# Side-chain replacements in a minibinder against a GNAT acetyltransferase

The starting design is a 70-residue minibinder that rests two helices and their connecting loop against a GNAT family N-acetyltransferase from *Paracholeplasma*. All complexes here are predicted, and effects on binding are computed from their interfaces rather than measured.

Target sequence: MERIVTKRLVLRALKPSDAAAMFDYAKTDEVGPQAGWTPHKSVEESANILNYMIRTNEVWGITTRDNDTLIGTIGLHKDEDEKSTFRSLGYVLHPAYHGQGLMTEAVKALIVYAFEQTNIDIIGCGHFTDNIASQRVIEKCGFIYQKNIEKDFNLFGFKVRKTCAEYEITIDMYKENKLLWQQH

Starting binder: SIEELEQMLKDYEEELKLYKIWMQGFKNGFEKTGKFSFEFLNLAQKLLREYERTQERYAETMEEYEEALK

A model of the two together, with the target as the first chain:
Amino acid sequence: MERIVTKRLVLRALKPSDAAAMFDYAKTDEVGPQAGWTPHKSVEESANILNYMIRTNEVWGITTRDNDTLIGTIGLHKDEDEKSTFRSLGYVLHPAYHGQGLMTEAVKALIVYAFEQTNIDIIGCGHFTDNIASQRVIEKCGFIYQKNIEKDFNLFGFKVRKTCAEYEITIDMYKENKLLWQQH
Amino acid sequence: SIEELEQMLKDYEEELKLYKIWMQGFKNGFEKTGKFSFEFLNLAQKLLREYERTQERYAETMEEYEEALK
């Protein structure tokens, strides 16, 4: 995982010692459901999810520049086609850091990395249609709305159906207006 | 070789144990809240697909191993 530095943030490889920080912000009712983490009873439960994320090699940890304590995660996920140049963006940020433009800053930096330093040519992102906060971040990052779709998820014997709004940025759109994503 | 198949089966067994541990983390969170993010769902589905694929490979390798013992 390449290290990416922004004005206020560092995007770095996740490590097993991040489990304690993940547990601290994932255990509250405010963080788990809204931020994509679930409330955990122990550091061990957070470590299980973290260790899977590390195994994917698709997820960066987010910290501030002056503190290596994990405050969130951001990832670019491959689809099932190994030759695909499409990636799905996903992210979580500690609620104490919301409302400061930090997620937008992290997402834009990752988009610059993806289009400048990799073979990725389309980045997709989505949110559940009832999630206004995620919609605002996605729109501020320059994603273009494509469609609403119903997705079926099979979670450990439970079927869950959600309506998702889907968005994209293409490398051609990036090339037409690079300054939208490039920050100092 | 029989030794190669035995090592493959051992490796798959260890991998399946890891998948079960990871899946338990996702399952516990869902059962406690019934709520989840878009990112959580995508990761959980990816993990489940990988587990199922590994189970299939294990079963196929076990058949080869049993045939080789004949």
């Amino acid at each position: 995982m390449e290290r990416i530095v922004t004005k206020r943030l560092v995007l770095r490889a996740l490590k097993p010692s991040d489990a304690a920080a993940m547990f601290d912000y994932a255990k509250t009712d405010e963080v788990g459901p809204q931020a994509g983490w679930t409330p955990h009873k122990s550091v061990e439960e957070s470590a299980n999810i973290l260790n899977y994320m590390i195994r994917t090699n698709e997820v960066w940890g987010i910290t501030t520049r002056d503190n290596d304590t994990l405050i969130g995660t951001i990832g670019l996920h491959k689809d099932e086609d190994e030759k695909s140049t499409f990636r799905s963006l996903g992210y979580v940020l500690h609620p104490a850091y919301h409302g400061q433009g930090l997620m937008t800053e992290a997402v834009k930096a990752l988009i610059v990395y993806a289009f400048e330093q990799t073979n990725i040519d389309i980045i997709g992102c989505g949110h559940f249609t009832d999630n206004i906060a995620s919609q605002r971040v996605i729109e501020k990052c320059g994603f273009i709305y494509q469609k609403n779709i119903e997705k079926d998820f099979n979670l450990f014997g439970f079927k869950v159906r959600k309506t998702c709004a889907e968005y994209e940025i293409t490398i051609d759109m990036y090339k037409e207006n690079k300054l939208l994503w490039q920050q100092h | 070789s029989i030794e190669e198949l035995e090592q493959m089966l051992k490796d798959y067994e260890e991998e399946l144990k890891l998948y079960k541990i990871w899946m338990q983390g996702f399952k516990n969170g869902f059962e406690k809240t019934g709520k989840f993010s878009f990112e959580f769902l995508n990761l959980a589905q990816k993990l489940l697909r990988e587990y199922e694929r590994t189970q299939e490979r294990y079963a196929e390798t076990m058949e080869e191993y049993e045939e080789a013992l004949k």

Residues belong to the binder unless marked as the target's. On helix 1, W22 and F26 lie against target Y52, while loop residue S37 hydrogen-bonds to the backbone of target G36. On helix 2, F38 and L41 meet target F128, E39 and L43 meet target H77, and K46 and R49 form salt bridges with target E58 and E80, respectively. Each mutant is built from, and compared with, the best design so far: the incumbent.

## L47Y and R49V

The L47Y, R49V mutant ranks far worse than the starting design. On helix 2, L47 leans on target Y52 and R49 pairs with target E80. Tyrosine demands more room and valine cannot form a salt bridge, but the mutant has no reliable placement in which to check either explanation.

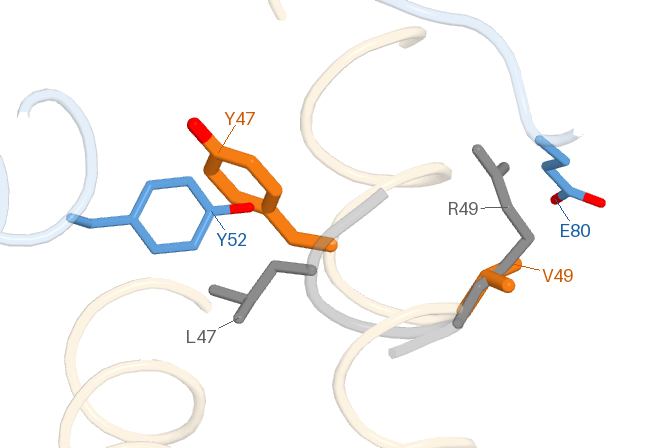
L47Y and R49V beside target Y52 and E80, with old side chains gray, new ones orange and target residues blue. Throughout, dashed lines are the polar contacts of just the one model drawn; the text goes by what most predictions agree on, which may be fewer bonds.

## G29K, E39T, L41K and R49N

Together, G29K, E39T, L41K and R49N bring a predicted loss. K29 gains a salt bridge to target E45, but T39 loses the hydrogen bond to target H77, and N49 holds target E80 without a charge pair. K41 gives up leucine's contacts with target F128 and L155 and sits near target K151, where repulsion is plausible.

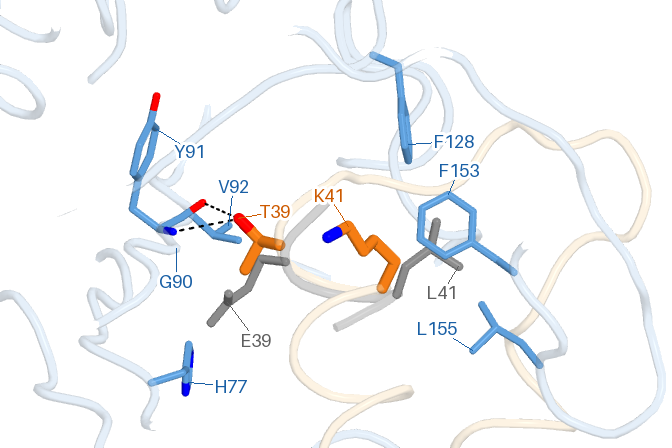
E39T and L41K with target H77, Y91, F128 and F153.

## K27L and K32R

With K27L and K32R, the ranking is essentially unchanged, and the incumbent stays. On helix 1, position 27 exchanges target F156 for another aromatic neighbor, target F158. R32 keeps the contact with target K41 and adds a salt bridge to target E45, showing that extra contacts need not improve a design.

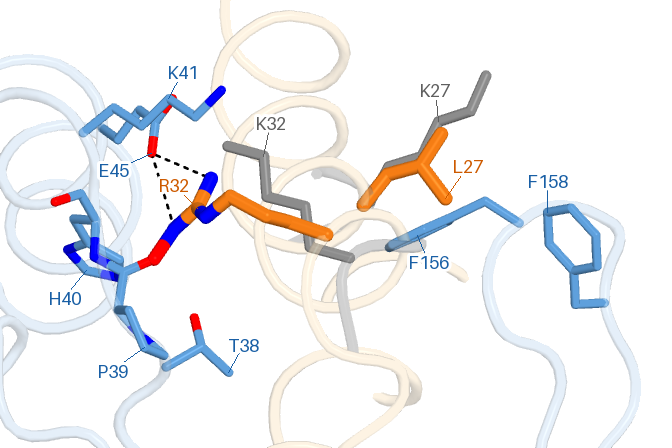
K32R and K27L with target K41, E45, F156 and F158.

## W22F and F40Y

The W22F, F40Y mutant ranks about level and is set aside. The smaller ring at position 22 loses target N48 but still covers target N51, Y52 and R55. Position 40 moves from target T38 to target W37 and I49. Both sites remain aromatic, which may explain the tolerance.

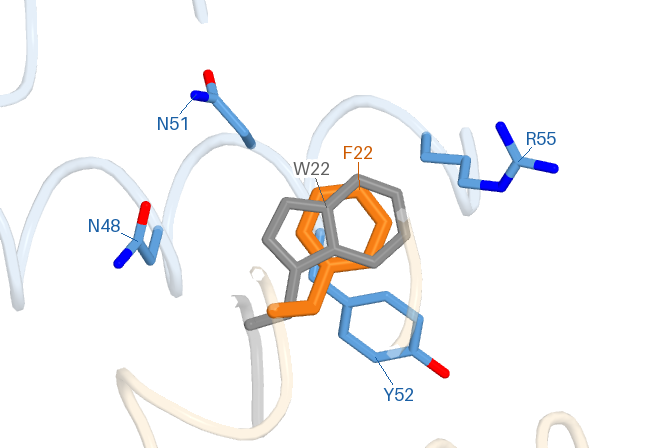
W22F beside target N48, N51, Y52 and R55.

## E15K, G29R and L43A

A large predicted loss follows E15K, G29R and L43A. Position 15, previously grazing target R55, has no lasting contact, while R29 hydrogen-bonds to target H40. Alanine at 43 surrenders leucine's packing against target M53 and H77. An unfilled space under helix 2 is a likely contributor, although this replacement is not isolated.

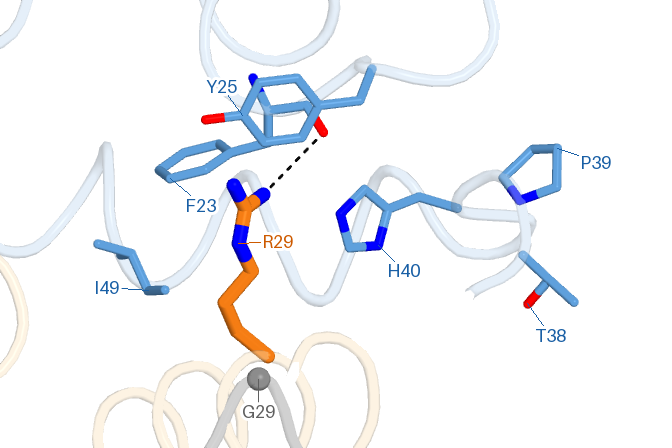
G29R with target T38, P39 and H40.

## Y19K and S37P

Y19K and S37P make no appreciable difference to the ranking, and neither is kept. Position 19 loses only a glancing contact with target R55. In the loop, proline lacks serine's hydrogen bond to target G36 but settles against target Q34 and W37, perhaps in compensation.

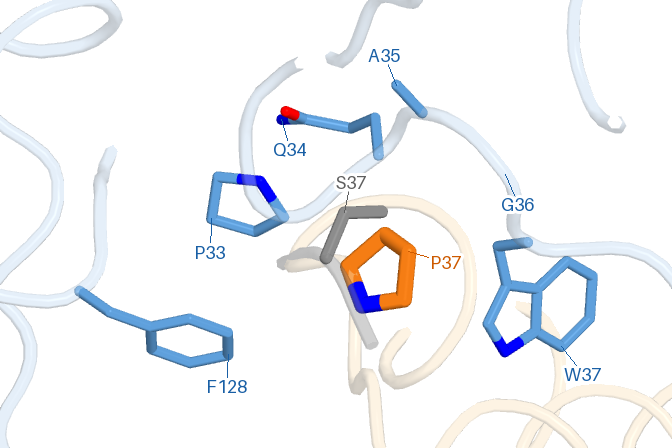
S37P alongside target Q34, A35, G36 and W37.

## L43I and R49Y

Combining L43I with R49Y yields a mutant that ranks worse. Isoleucine retains target M53 and H77 and adds target Y52, which F26 meanwhile loses. Tyrosine at 49 still touches target E80 but forfeits the salt bridge. Either the altered branching or the missing charge could be responsible.

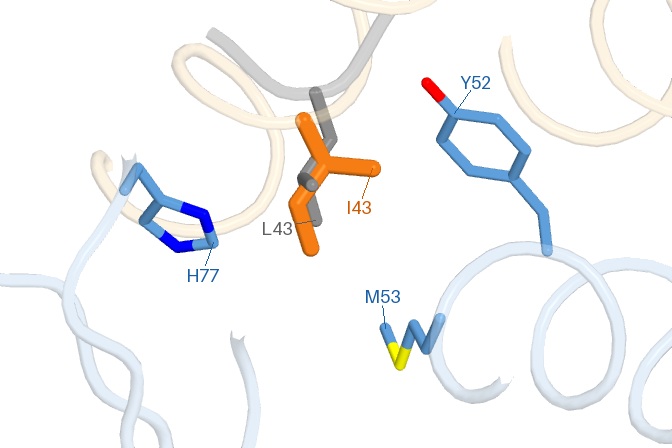
L43I among target Y52, M53 and H77.

## S37I and F40L

The pair S37I and F40L ranks far worse. Isoleucine has no hydroxyl to offer target G36, serine's hydrogen-bond partner, and leucine removes the ring that lay against target T38. The mutant's position is too uncertain to establish which change matters.

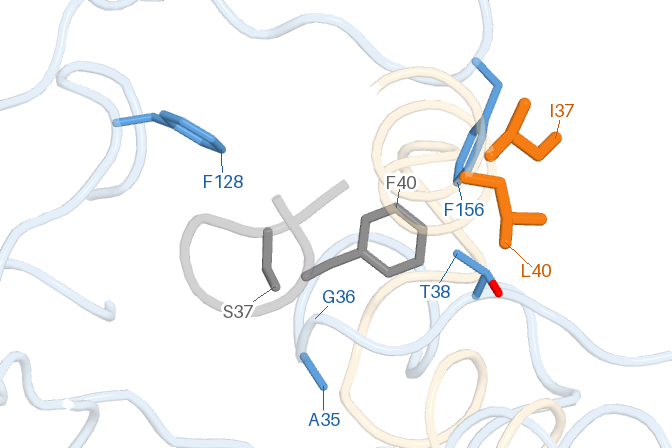
S37I and F40L, overlaid on the earlier design's pose, near target A35, G36 and T38.

## W22F, F26L and K32E

For W22F, F26L and K32E, the predicted loss is large. Two side chains against target Y52 shrink at once, and the charge beside target K41 reverses. No dependable complex emerges. Since W22F was tolerated earlier, suspicion falls on its companions or on the combination.

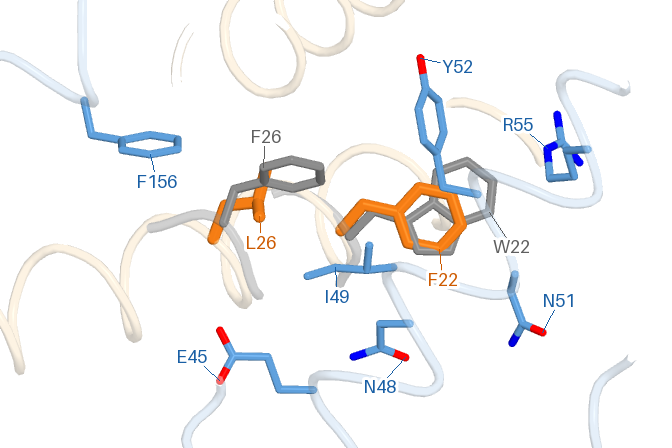
W22F and F26L with target I49, Y52, R55 and F156.

## W22F, K32E, L47H and E50Q

The mutant carrying W22F, K32E, L47H and E50Q ranks far worse. In the incumbent, W22, L47 and E50 all engage target Y52, while K32 touches target K41. Disturbing the tyrosine's surroundings from both helices may be costly, though the new contacts cannot be assigned with confidence.

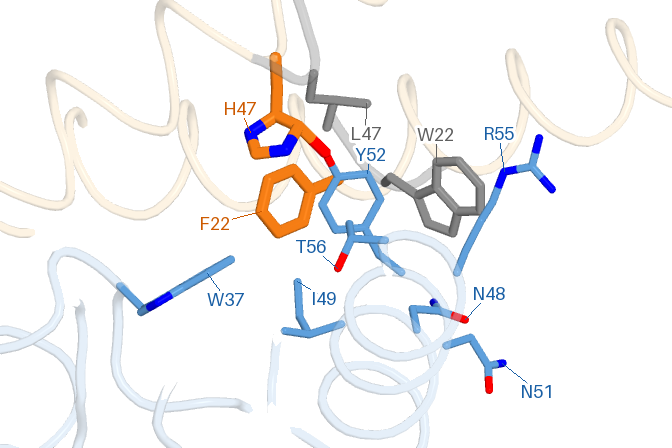
W22F and L47H around target N51, Y52 and R55.

## L18V, G25A and F38Y

With L18V, G25A and F38Y, the design ranks better and becomes the incumbent. Y38 preserves the ring's packing against target G126, H127, F128 and C164, and adds hydrogen bonds to target K151 and E166. Alanine's methyl group firms up a marginal contact with target I49, while position 18 remains off the interface. A hydroxyl reaching polar partners is an attractive explanation, but its share of the gain is unknown.

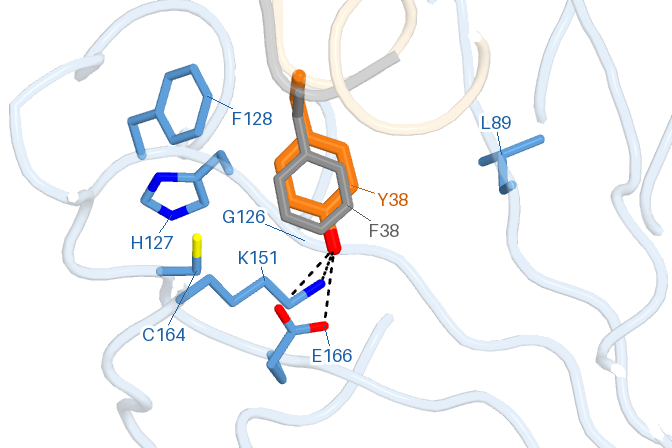
F38Y with target F128, K151, C164 and E166.

## W22F, M23Q and N28D

Introducing W22F, M23Q and N28D causes a large predicted loss. Glutamine puts a polar group where methionine lay against target F156, and aspartate puts a negative charge where asparagine hydrogen-bonded to target E45. Both look like chemical mismatches, though no trustworthy pose is available to confirm this.

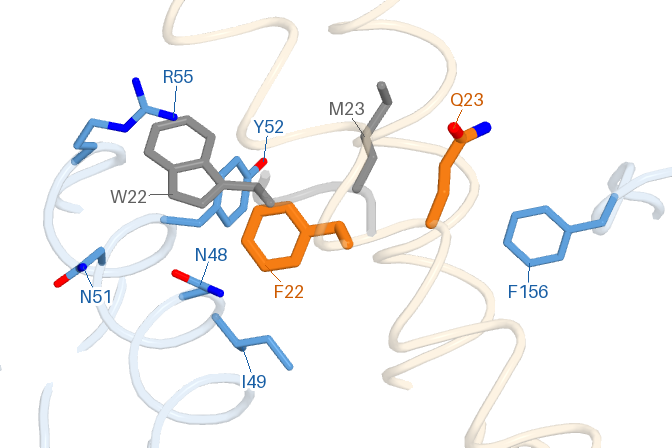
W22F and M23Q with target Y52, R55 and F156.

## I21E, G29Y, K32E and F36L

The replacements I21E, G29Y, K32E and F36L give a predicted gain, and all are carried forward. Y29 reaches target I49, whereas glycine only skimmed the surface. L36 trades target V160 for target F128 and F158. E32 forms a salt bridge with target K41 but approaches the like charge of target E45, and E21 loosens contact with target N48. The new hydrophobic packing may outweigh these costs.

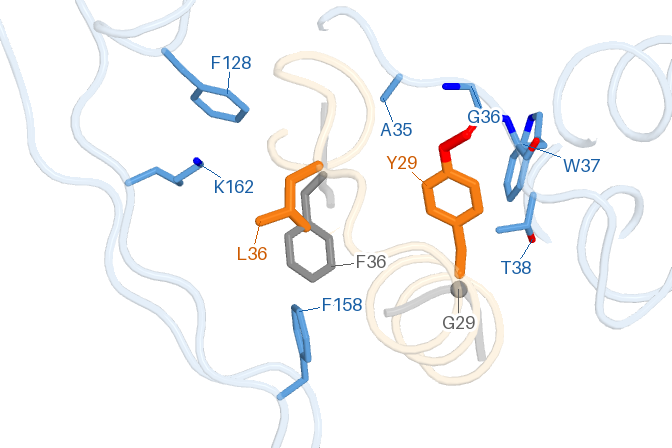
F36L and G29Y with target W37, T38, F128 and F158.

## Y29L and K35F

The Y29L, K35F mutant ranks better and takes over as incumbent. Leucine maintains the contact with target I49, so a ring appears unnecessary there. In the loop, K35 scarcely reached the target, whereas F35 nestles against target A26 and V92. Covering these nonpolar side chains plausibly helps.

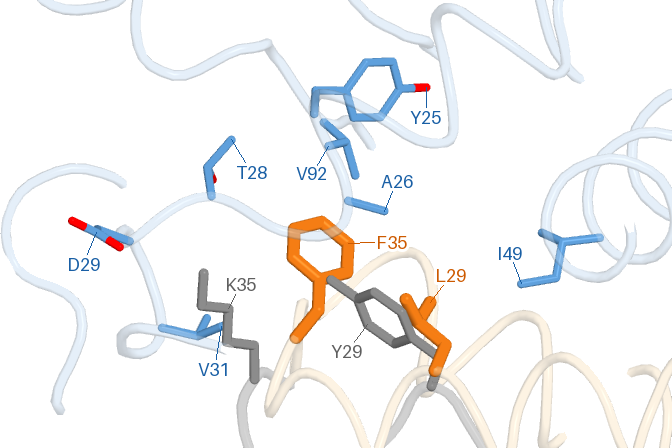
K35F and Y29L with target A26, I49 and V92.

## F35D and L43D

F35D with L43D ranks far worse. D35 leaves target A26 and V92 for target P33, while D43 loses target M53 and only brushes target Y52 and H77. The whole binder shifts, consistent with the cost of burying short, charged side chains at hydrophobic sites.

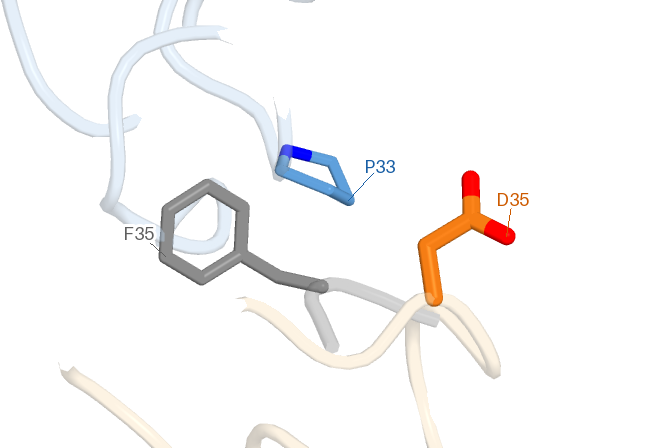
F35D near target P33, with the old binder overlaid on the new pose.

## E21M, F30V, F40Y and L47Q

A large predicted loss accompanies E21M, F30V, F40Y and L47Q. Position 21 remains peripheral, and V30 still touches target F158. Y40 keeps target M53 and V92 but loses target M22 and I49, while Q47 loses the backbone hydrogen bond to target Y52. F40Y was tolerated earlier, so either its now more hydrophobic surroundings disfavor a hydroxyl, or the other replacements account for the loss.

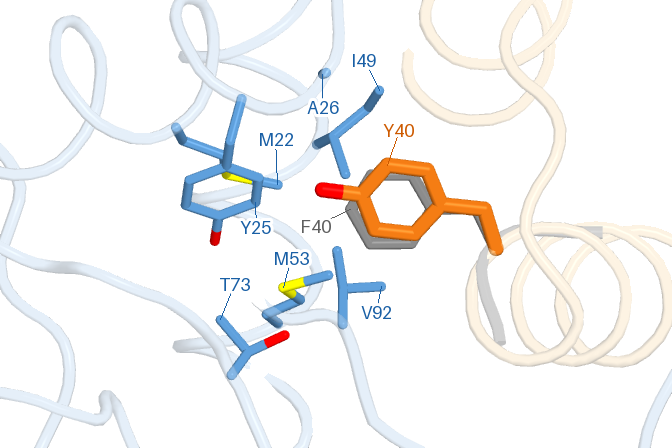
F40Y among target M22, I49, M53 and V92.

## The resulting design

The best design overall is the Y29L, K35F mutant, which differs from the start by L18V, I21E, G25A, G29L, K32E, K35F, F36L and F38Y. It ranks far better than the starting design, and its interface is predicted with confidence.

Final binder: SIEELEQMLKDYEEELKVYKEWMQAFKNLFEETGFLSYEFLNLAQKLLREYERTQERYAETMEEYEEALK

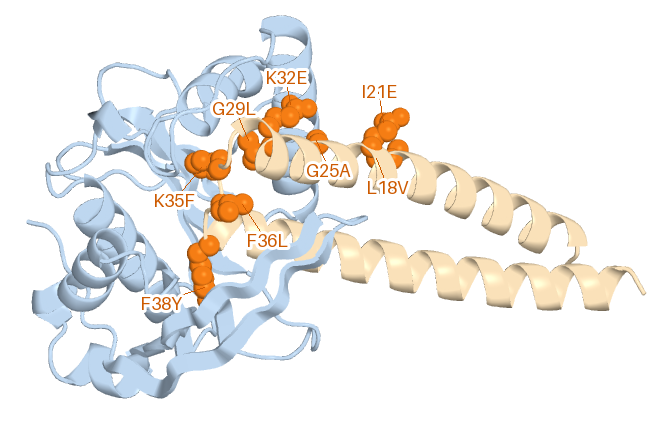
The final complex, with the target pale blue, the binder pale orange and side chains that differ from the start as orange spheres.

## What this target wants from a binder

The predictions favor broad hydrophobic contact from both helices and the loop, although grouped replacements make each individual preference an inference. On helix 1, they favor aromatic rings at 22 and 26 against target Y52, methionine at 23 against target F156, and nonpolar A25 and L29 against target I49. In the loop, F35 covers target A26 and V92, and L36 meets target F158. Helix 2 continues this surface with F40 and leucines at 41, 43 and 47.

The favored polar groups have specific partners: Y38 with target E166, N28 with target E45, E39 with target H77, E50 with target Y52, and positive K46 and R49 with target E58 and E80.

The predictions argue against shrinking L43, putting charges into the hydrophobic contacts made by F35, L41 and L43, removing the charge of R49, or altering several neighbors of target Y52 at once.